# Shaping an antibody interface against an AlpA family regulator

The target was an AlpA family transcriptional regulator from Nitrosomonas, or possibly one domain of it: MNTENPNIIDQLAKAIALHNTKPHVPIEKEVWNAKECAGYIGKSYQTFMSYYAPLPSFPKRIKLPSTSGGQSSPMWKAIEVINWVFSHQEKR

The starting binder was an antibody Fv: VH: QVQLQQSGADLVRPGASVKLSCTASGFTISEHFMHWVKQRPEQGLEWIGRIYSGMGYIKYAPKFQDKATLTADTSSNTAYLQLSSLTSEDTAVYYCGRFSLEPSWGQGTTLTVSS VL: DIVMTQSQKLMSTSVGDRVSITCKASQIVDDELAWYQQKPGQSPKPLIYLASNRYTGVPDRFTGSGSGTDFTLTINNVQSDDLADYFCLQGHDDVNTFGAGTKLELK

Predicted complex (target, then binder):
Amino acid sequence: MNTENPNIIDQLAKAIALHNTKPHVPIEKEVWNAKECAGYIGKSYQTFMSYYAPLPSFPKRIKLPSTSGGQSSPMWKAIEVINWVFSHQEKR
Amino acid sequence: QVQLQQSGADLVRPGASVKLSCTASGFTISEHFMHWVKQRPEQGLEWIGRIYSGMGYIKYAPKFQDKATLTADTSSNTAYLQLSSLTSEDTAVYYCGRFSLEPSWGQGTTLTVSS
Amino acid sequence: DIVMTQSQKLMSTSVGDRVSITCKASQIVDDELAWYQQKPGQSPKPLIYLASNRYTGVPDRFTGSGSGTDFTLTINNVQSDDLADYFCLQGHDDVNTFGAGTKLELK
Repeated sequence: MNTENPNIIDQLAKAIALHNTKPHVPIEKEVWNAKECAGYIGKSYQTFMSYYAPLPSFPKRIKLPSTSGGQSSPMWKAIEVINWVFSHQEKR
Repeated sequence: QVQLQQSGADLVRPGASVKLSCTASGFTISEHFMHWVKQRPEQGLEWIGRIYSGMGYIKYAPKFQDKATLTADTSSNTAYLQLSSLTSEDTAVYYCGRFSLEPSWGQGTTLTVSS
Repeated sequence: DIVMTQSQKLMSTSVGDRVSITCKASQIVDDELAWYQQKPGQSPKPLIYLASNRYTGVPDRFTGSGSGTDFTLTINNVQSDDLADYFCLQGHDDVNTFGAGTKLELK
């Protein structure tokens, strides 16, 4: 290790962190994109977006501001999607 | 109310290209999957493909992979189907559709490819 | 691609009858199946989504059933207005596929 160039090590650490773009969070703080929601409920991406996401009872989506002027991908709070699924558990 | 208005009938020569349009009202086209369907005279429905223009997701049926190009224009709220290297086999009615909880089909565009 | 087979191309019926139109998938499509009605010179009309859910405005004499590979559209108390072509569409696979259609006509 070359001790004369500490900026190289710092730059490598930043590059590695940028390469690992998704932090690990507790499920209560996790957000899911449409593909993750579809996978959780066992449906195709197109079925989720066309038939489940628009349901009035389905959790409200999250849309982040877009810096490019286009649309941001919708996301959902994972815990709300999970709770929504369990709210449809049939009673006796 | 959700509606899809398609461009008028077209008569084209073999080997040409054509671009069919589908304009949405009552919803924002870039937030939904838009589907295209072909129906030849006295035949059933063939799925061409779908586009989710807000995310840039496009899928074609294999038969149409080299025939069709799906695009959309958010500013005009219009989806497009471009067909290339036209032959008599491309003579059909073409539909656009939104296959969802609030569904809609366009009225269809008749394309005639004639030599 | 998933092949959707509607084995009955033509069905003859009488007003007031009950008819069942079938659609069979070559692979499991769970409940990701829709039914459409098409009259001559018209675009298809949506009837059923997710195998068994009627769209708003579709009469309750139309009933969808099935899951997995075998699906049925049942029309109770057939009316003259129900004479049309009926198509199934699977949305399970990335490549969606229609059945070839079933034509319902009067005897």

The site centered on a helical stretch of the target, Y45 to Y52, and its neighboring loops. The heavy chain lay against target Y45, M49 and S50, the light chain met K43, S44 and T47, and both reached Q46 and Y51. Numbering is sequential along each chain and follows no antibody scheme.

All structures and binding effects were computed, and none was measured experimentally. Each mutant was made from and compared with the template, the best design up to that point.

## The heavy-chain loops and the light-chain face

Heavy-chain E31A + Y52R + G54Y with light-chain Y55P was predicted to diminish binding greatly. Heavy-chain Y52 had rested on target M49, while the other replaced residues only grazed the target. Losing that packing may have mattered, but the mutant gave no reliable pose, and no mutation could be singled out.

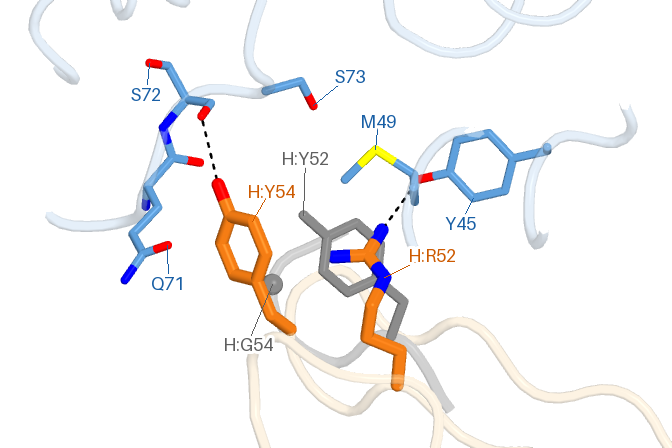
Heavy-chain G54Y + Y52R near target Y45, M49 and Q71 to S73, with old side chains gray, new ones orange and target residues blue. Dashes in these pictures mark polar contacts in a single prediction; a bond that most other predictions lack is treated as absent in the text.

Heavy-chain R50H + F99G with light-chain Y49D + G91S was expected to reduce affinity. In the template, heavy-chain R50 hydrogen-bonded to target Q46, light-chain Y49 lay against target Y51, and the light-chain G91 backbone bonded to target S44 and Q46. Several contacts were thus at risk, but the modelled complex was too uncertain to show which survived.

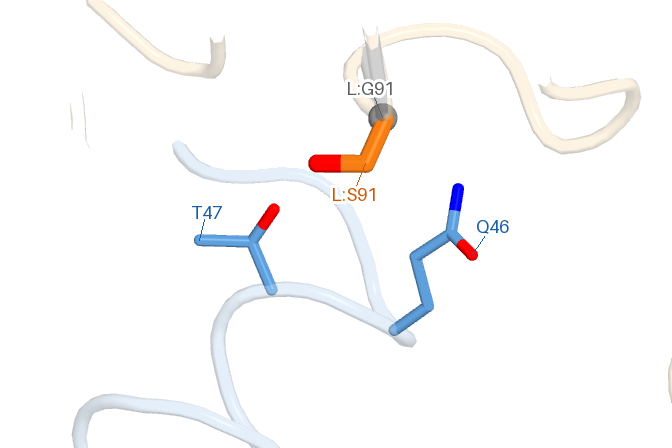
Light-chain G91S, laid onto the template's pose, near target Q46 and T47.

Light-chain G91V left predicted binding about the same and was not kept. The hydrogen bonds to target S44 and Q46 persisted. They came from the backbone, which probably explains why valine could stand in for glycine.

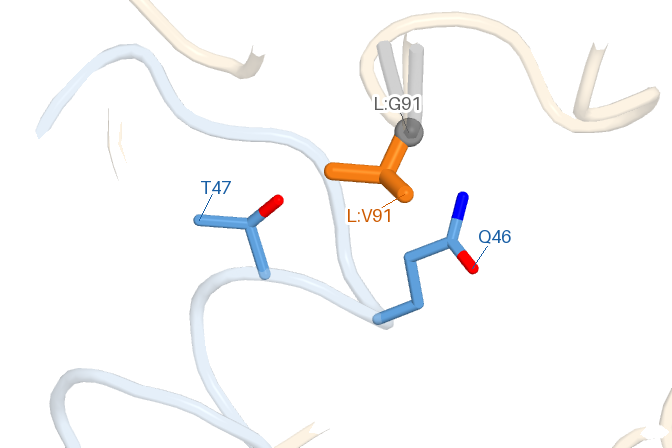
Light-chain G91V near target Q46 and T47.

Combining heavy-chain F33P + G54R + Y57D with light-chain Y49W was predicted to diminish binding. Proline gave up the packing of F33 against target Y45, Q46 and M49. The new R54 hydrogen-bonded to target Q71 and the S72 backbone, but brought its positive charge close to target K63. D57 hardly reached target Y45, while W49 maintained packing on target Y51. Lost packing and charge repulsion were both plausible costs.

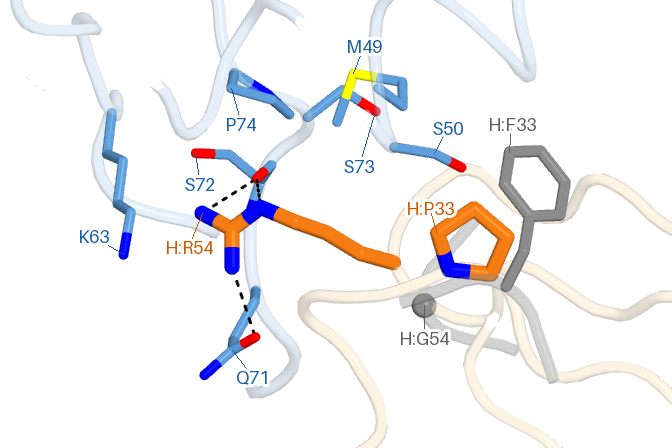
Heavy-chain G54R + F33P near target M49, S50, K63 and Q71 to P74.

## Around target Y45, Q46 and Y51

Heavy-chain Y57D alone was predicted to boost binding, and this mutant became the template. In CDR-H2, tyrosine had packed against target Y45, whereas aspartate formed a hydrogen bond with it. A carboxylate is a good acceptor for a tyrosine hydroxyl, and this pairing apparently outweighed the loss of backbone hydrogen bonds from light-chain G91 and D93 to target Q46. The preceding combination had concealed a useful mutation.

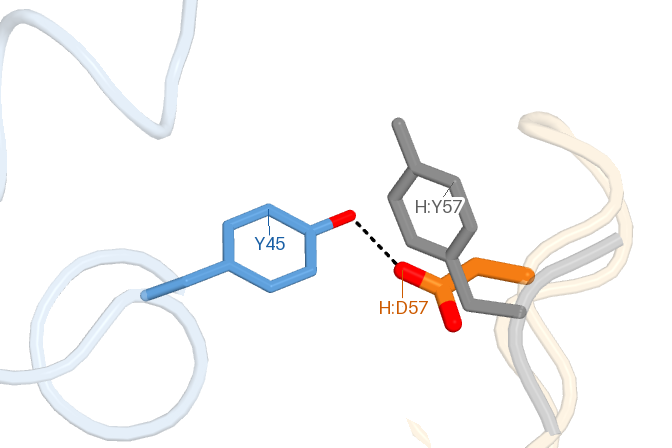
Heavy-chain Y57D beside target Y45.

Heavy-chain L101R, in CDR-H3, was expected to enhance affinity and was carried forward. Leucine had made a backbone hydrogen bond with target S50 and touched Y51, P54 and L55. Arginine still lay against Y51 and L55 but bonded to the Y51 backbone instead. Its long hydrocarbon stem and polar tip probably suited a patch offering both nonpolar surface and an accessible backbone. Elsewhere, heavy-chain M55 and S100 stopped packing against target S73 and S50, respectively.

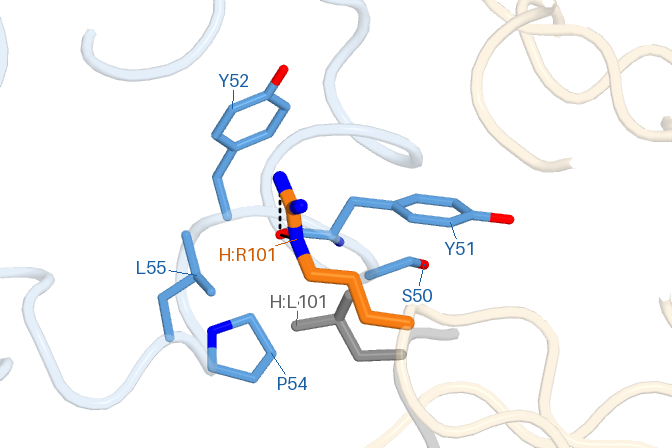
Heavy-chain L101R near target S50, Y51, Y52, P54 and L55.

With light-chain D93S, expected affinity was essentially unchanged, and the template stayed. This CDR-L3 position now only brushed target Q46 with either side chain, so there seemed little to gain or lose.

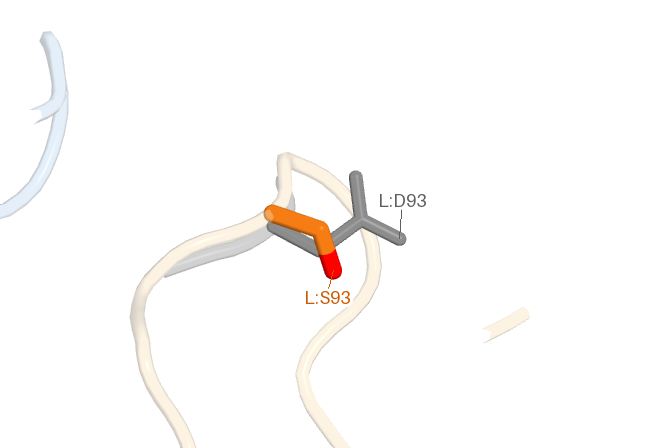
Light-chain D93S, with no target residue near enough to be drawn.

## Target S50 and the loops at the rim

Heavy-chain M55L + S100N with light-chain D30G + H92K was predicted to boost binding, and the whole set entered the template. Heavy-chain M55 had by then lain against target M49 and P74, and leucine retained only P74. N100 packed against target S50, which the shorter serine had merely skimmed. Light-chain position 30 still had no steady contact, and position 92 stayed at the edge of target S44.

Elsewhere, heavy-chain R50 gained packing on target Q46 and light-chain E32 on target K43, while heavy-chain E31 lost a salt bridge to target R61. The fuller contact with S50 may have helped, but the gain could not be assigned to one mutation.

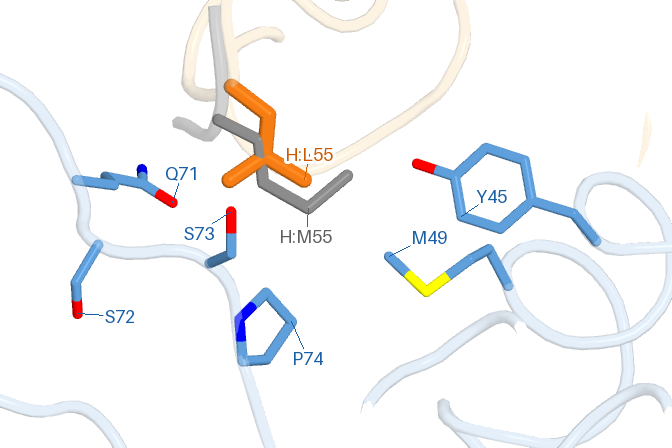
Heavy-chain M55L near target Y45, M49 and Q71 to P74.

Heavy-chain E31D made no appreciable difference to predicted binding and was set aside. Shortening this acidic CDR-H1 side chain exchanged a marginal contact with target R61 for a hydrogen bond to Q71. A bond at the rim may gain little because water competes for the same groups.

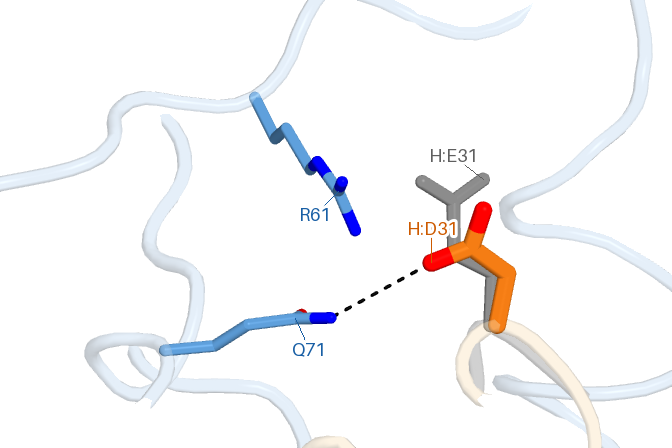
Heavy-chain E31D near target R61 and Q71.

The heavy-chain mutant F33L + G54L + L55Q + N100P was expected to reduce affinity sharply. It replaced the residues resting on target Y45, Q46, M49, S50 and P74. Removing a glycine and introducing a proline might also have strained the loops, but without a dependable pose the cause remained open.

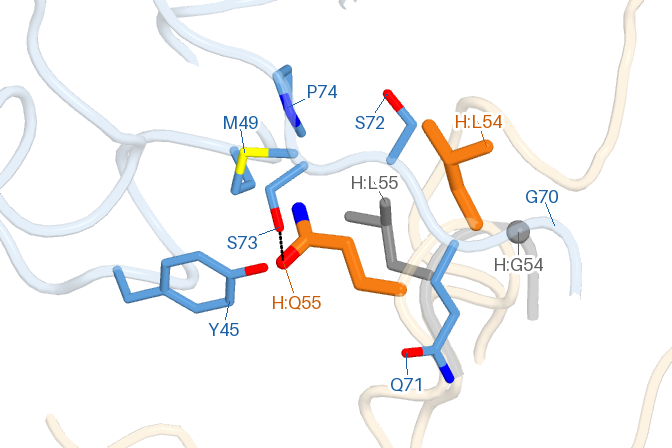
Heavy-chain L55Q + G54L near target Y45, M49 and G70 to P74.

## CDR-H2 opposite target Y45

The reversion heavy-chain D57Y was predicted to diminish binding. Ring packing replaced the hydrogen bond to target Y45, and heavy-chain F33 lost its packing on target M49. Light-chain G91 and D93 recovered their backbone bonds to target Q46, which apparently did not compensate.

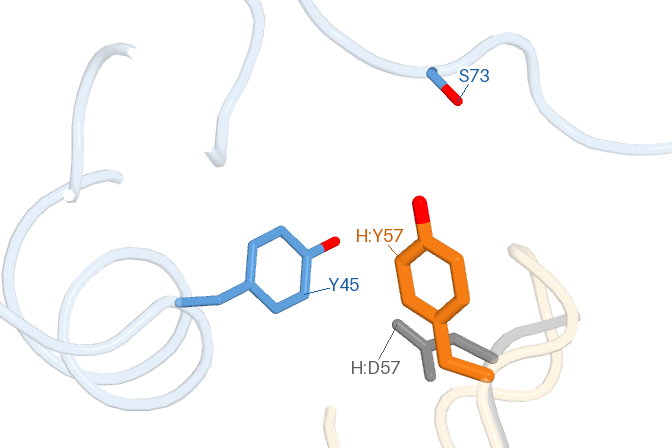
Heavy-chain D57Y near target Y45 and S73.

Heavy-chain L55Y + D57L with light-chain G91T + D94N was expected to reduce affinity greatly. Leucine could not reproduce the side-chain hydrogen bond of D57 to target Y45, and tyrosine added bulk where L55 had met target P74. The light-chain mutations fell beside target S44 and Q46. No trustworthy pose emerged, so the individual effects were unresolved.

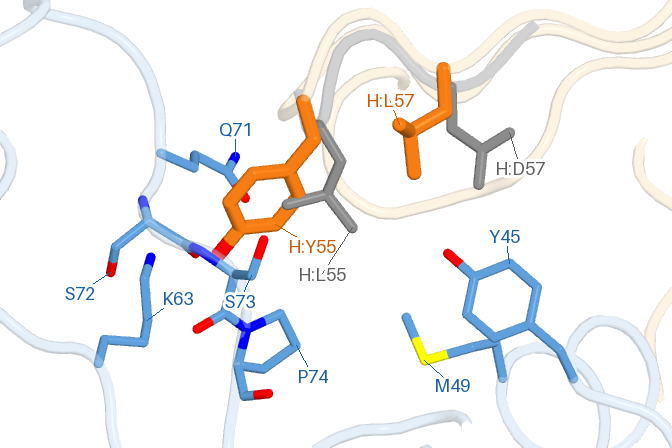
Heavy-chain L55Y + D57L, laid onto the template's pose, near target Y45, M49, K63 and Q71 to P74.

Together, heavy-chain D57Y + N100S and light-chain G30D + K92Y were predicted to diminish binding severely. The hydrogen bond to target Y45 again gave way to packing as the light-chain backbone bonds to Q46 returned, and S100 only skimmed target S50 and Y51. The new light-chain residues scarcely reached target G42 and S44. The drop exceeded that of D57Y alone, suggesting an added cost from the other mutations as a group.

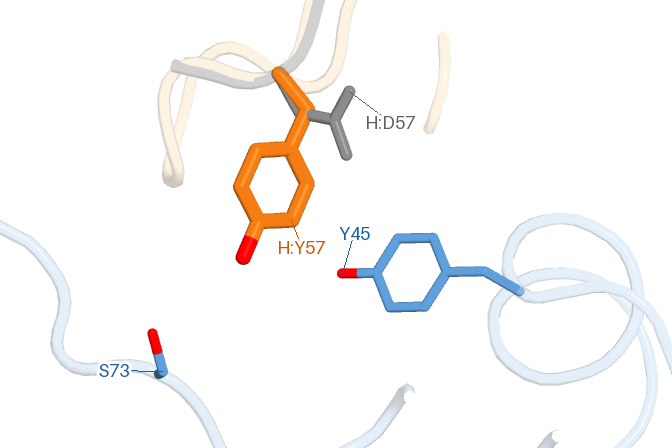
Heavy-chain D57Y near target Y45 and S73, with the template laid onto the mutant's pose.

On its own, heavy-chain D57F was expected to reduce affinity by a large margin. Phenylalanine lay against target Y45 without a hydrogen bond, the pose shifted, and heavy-chain F33 stopped packing against target M49. Both aromatic residues tried here fared worse than aspartate, suggesting that a short hydrogen-bond acceptor fitted better than a ring.

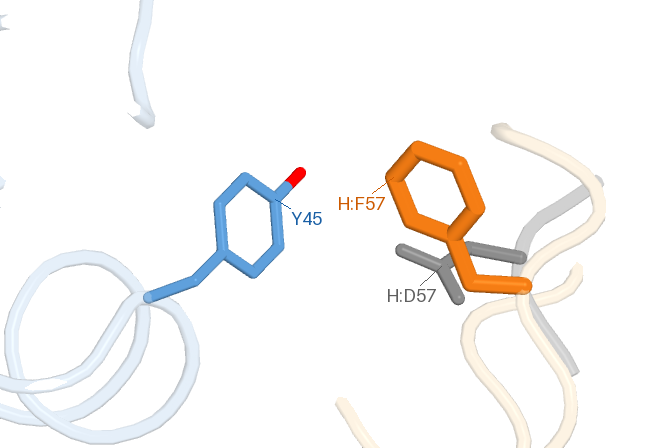
Heavy-chain D57F beside target Y45.

## CDR-H3 and CDR-H1 along the helical surface

Heavy-chain N100I was predicted to diminish binding. Isoleucine packed against target Y51 as well as S50, but neighboring heavy-chain R101 lost its bond to the Y51 backbone and traded target L55 for P54. Heavy-chain R50 also lost packing on target Q46. The branched, nonpolar side chain may have gained its contact at the expense of more useful ones.

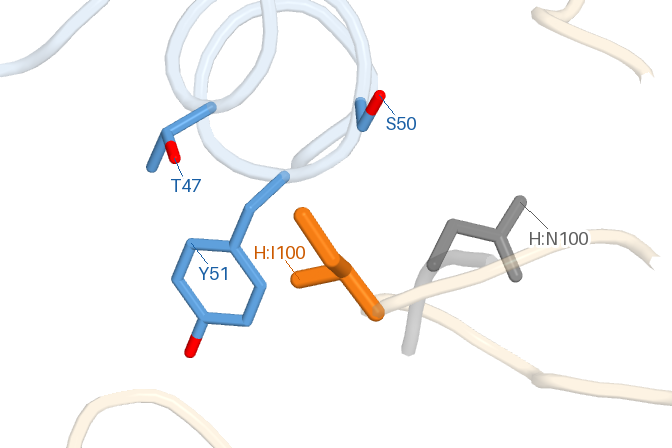
Heavy-chain N100I near target T47, S50 and Y51.

The mutation heavy-chain F33Q was expected to reduce affinity. Glutamine hydrogen-bonded to target S50 and the Q46 backbone and stayed against Q46, but gave up the ring's packing on Y45 and M49. The bond from heavy-chain D57 to target Y45 also vanished, so F33 may have helped hold that tyrosine in place.

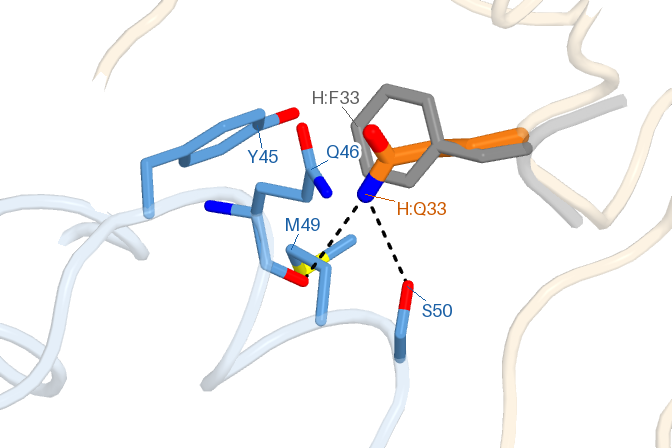
Heavy-chain F33Q near target Y45, Q46, M49 and S50.

## The interface as a whole

The best design carried heavy-chain M55L + Y57D + S100N + L101R and light-chain D30G + H92K. Together these mutations were predicted to boost binding greatly over the starting Fv, and the interface was modelled with confidence.

Its sequence was: VH: QVQLQQSGADLVRPGASVKLSCTASGFTISEHFMHWVKQRPEQGLEWIGRIYSGLGDIKYAPKFQDKATLTADTSSNTAYLQLSSLTSEDTAVYYCGRFNREPSWGQGTTLTVSS VL: DIVMTQSQKLMSTSVGDRVSITCKASQIVGDELAWYQQKPGQSPKPLIYLASNRYTGVPDRFTGSGSGTDFTLTINNVQSDDLADYFCLQGKDDVNTFGAGTKLELK

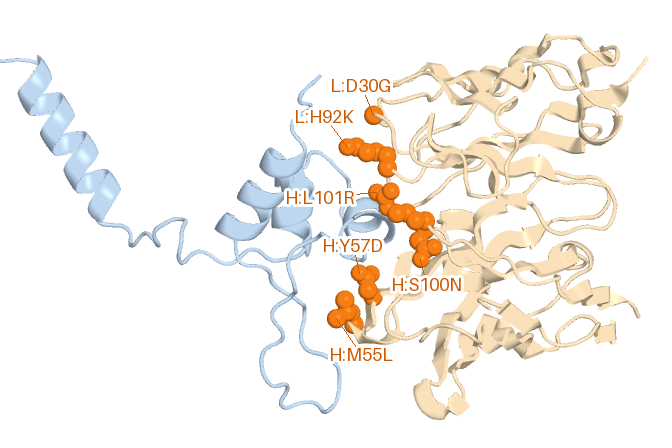
The whole final complex, with the target pale blue, the binder pale orange and side chains that differ from the start as orange spheres.

On the heavy chain, the predictions favored a short acceptor, D57, facing target Y45, and an aromatic F33 spanning target Y45, Q46 and M49. They also favored a polar N100 against target S50 and a long R101 that both packed against target Y51 and bonded to its backbone. Single mutations supported each of these choices, whereas heavy-chain L55 against target P74 and light-chain G30 and K92 were supported only as part of a group.

The surrounding contacts were not tested individually. Heavy-chain R50 and light-chain N96 hydrogen-bonded to target Q46, and heavy-chain Y52 covered target M49. Acidic light-chain D31 paired with target K43, light-chain E32 bonded to target S44 and T47, and light-chain Y49 and L50 offered nonpolar surface to target Y51.

The predictions argued against an aromatic ring at heavy-chain position 57, isoleucine at 100 and glutamine at 33. More generally, they favored preserving the network around target Y45 and Y51 over adding contacts that disturbed it.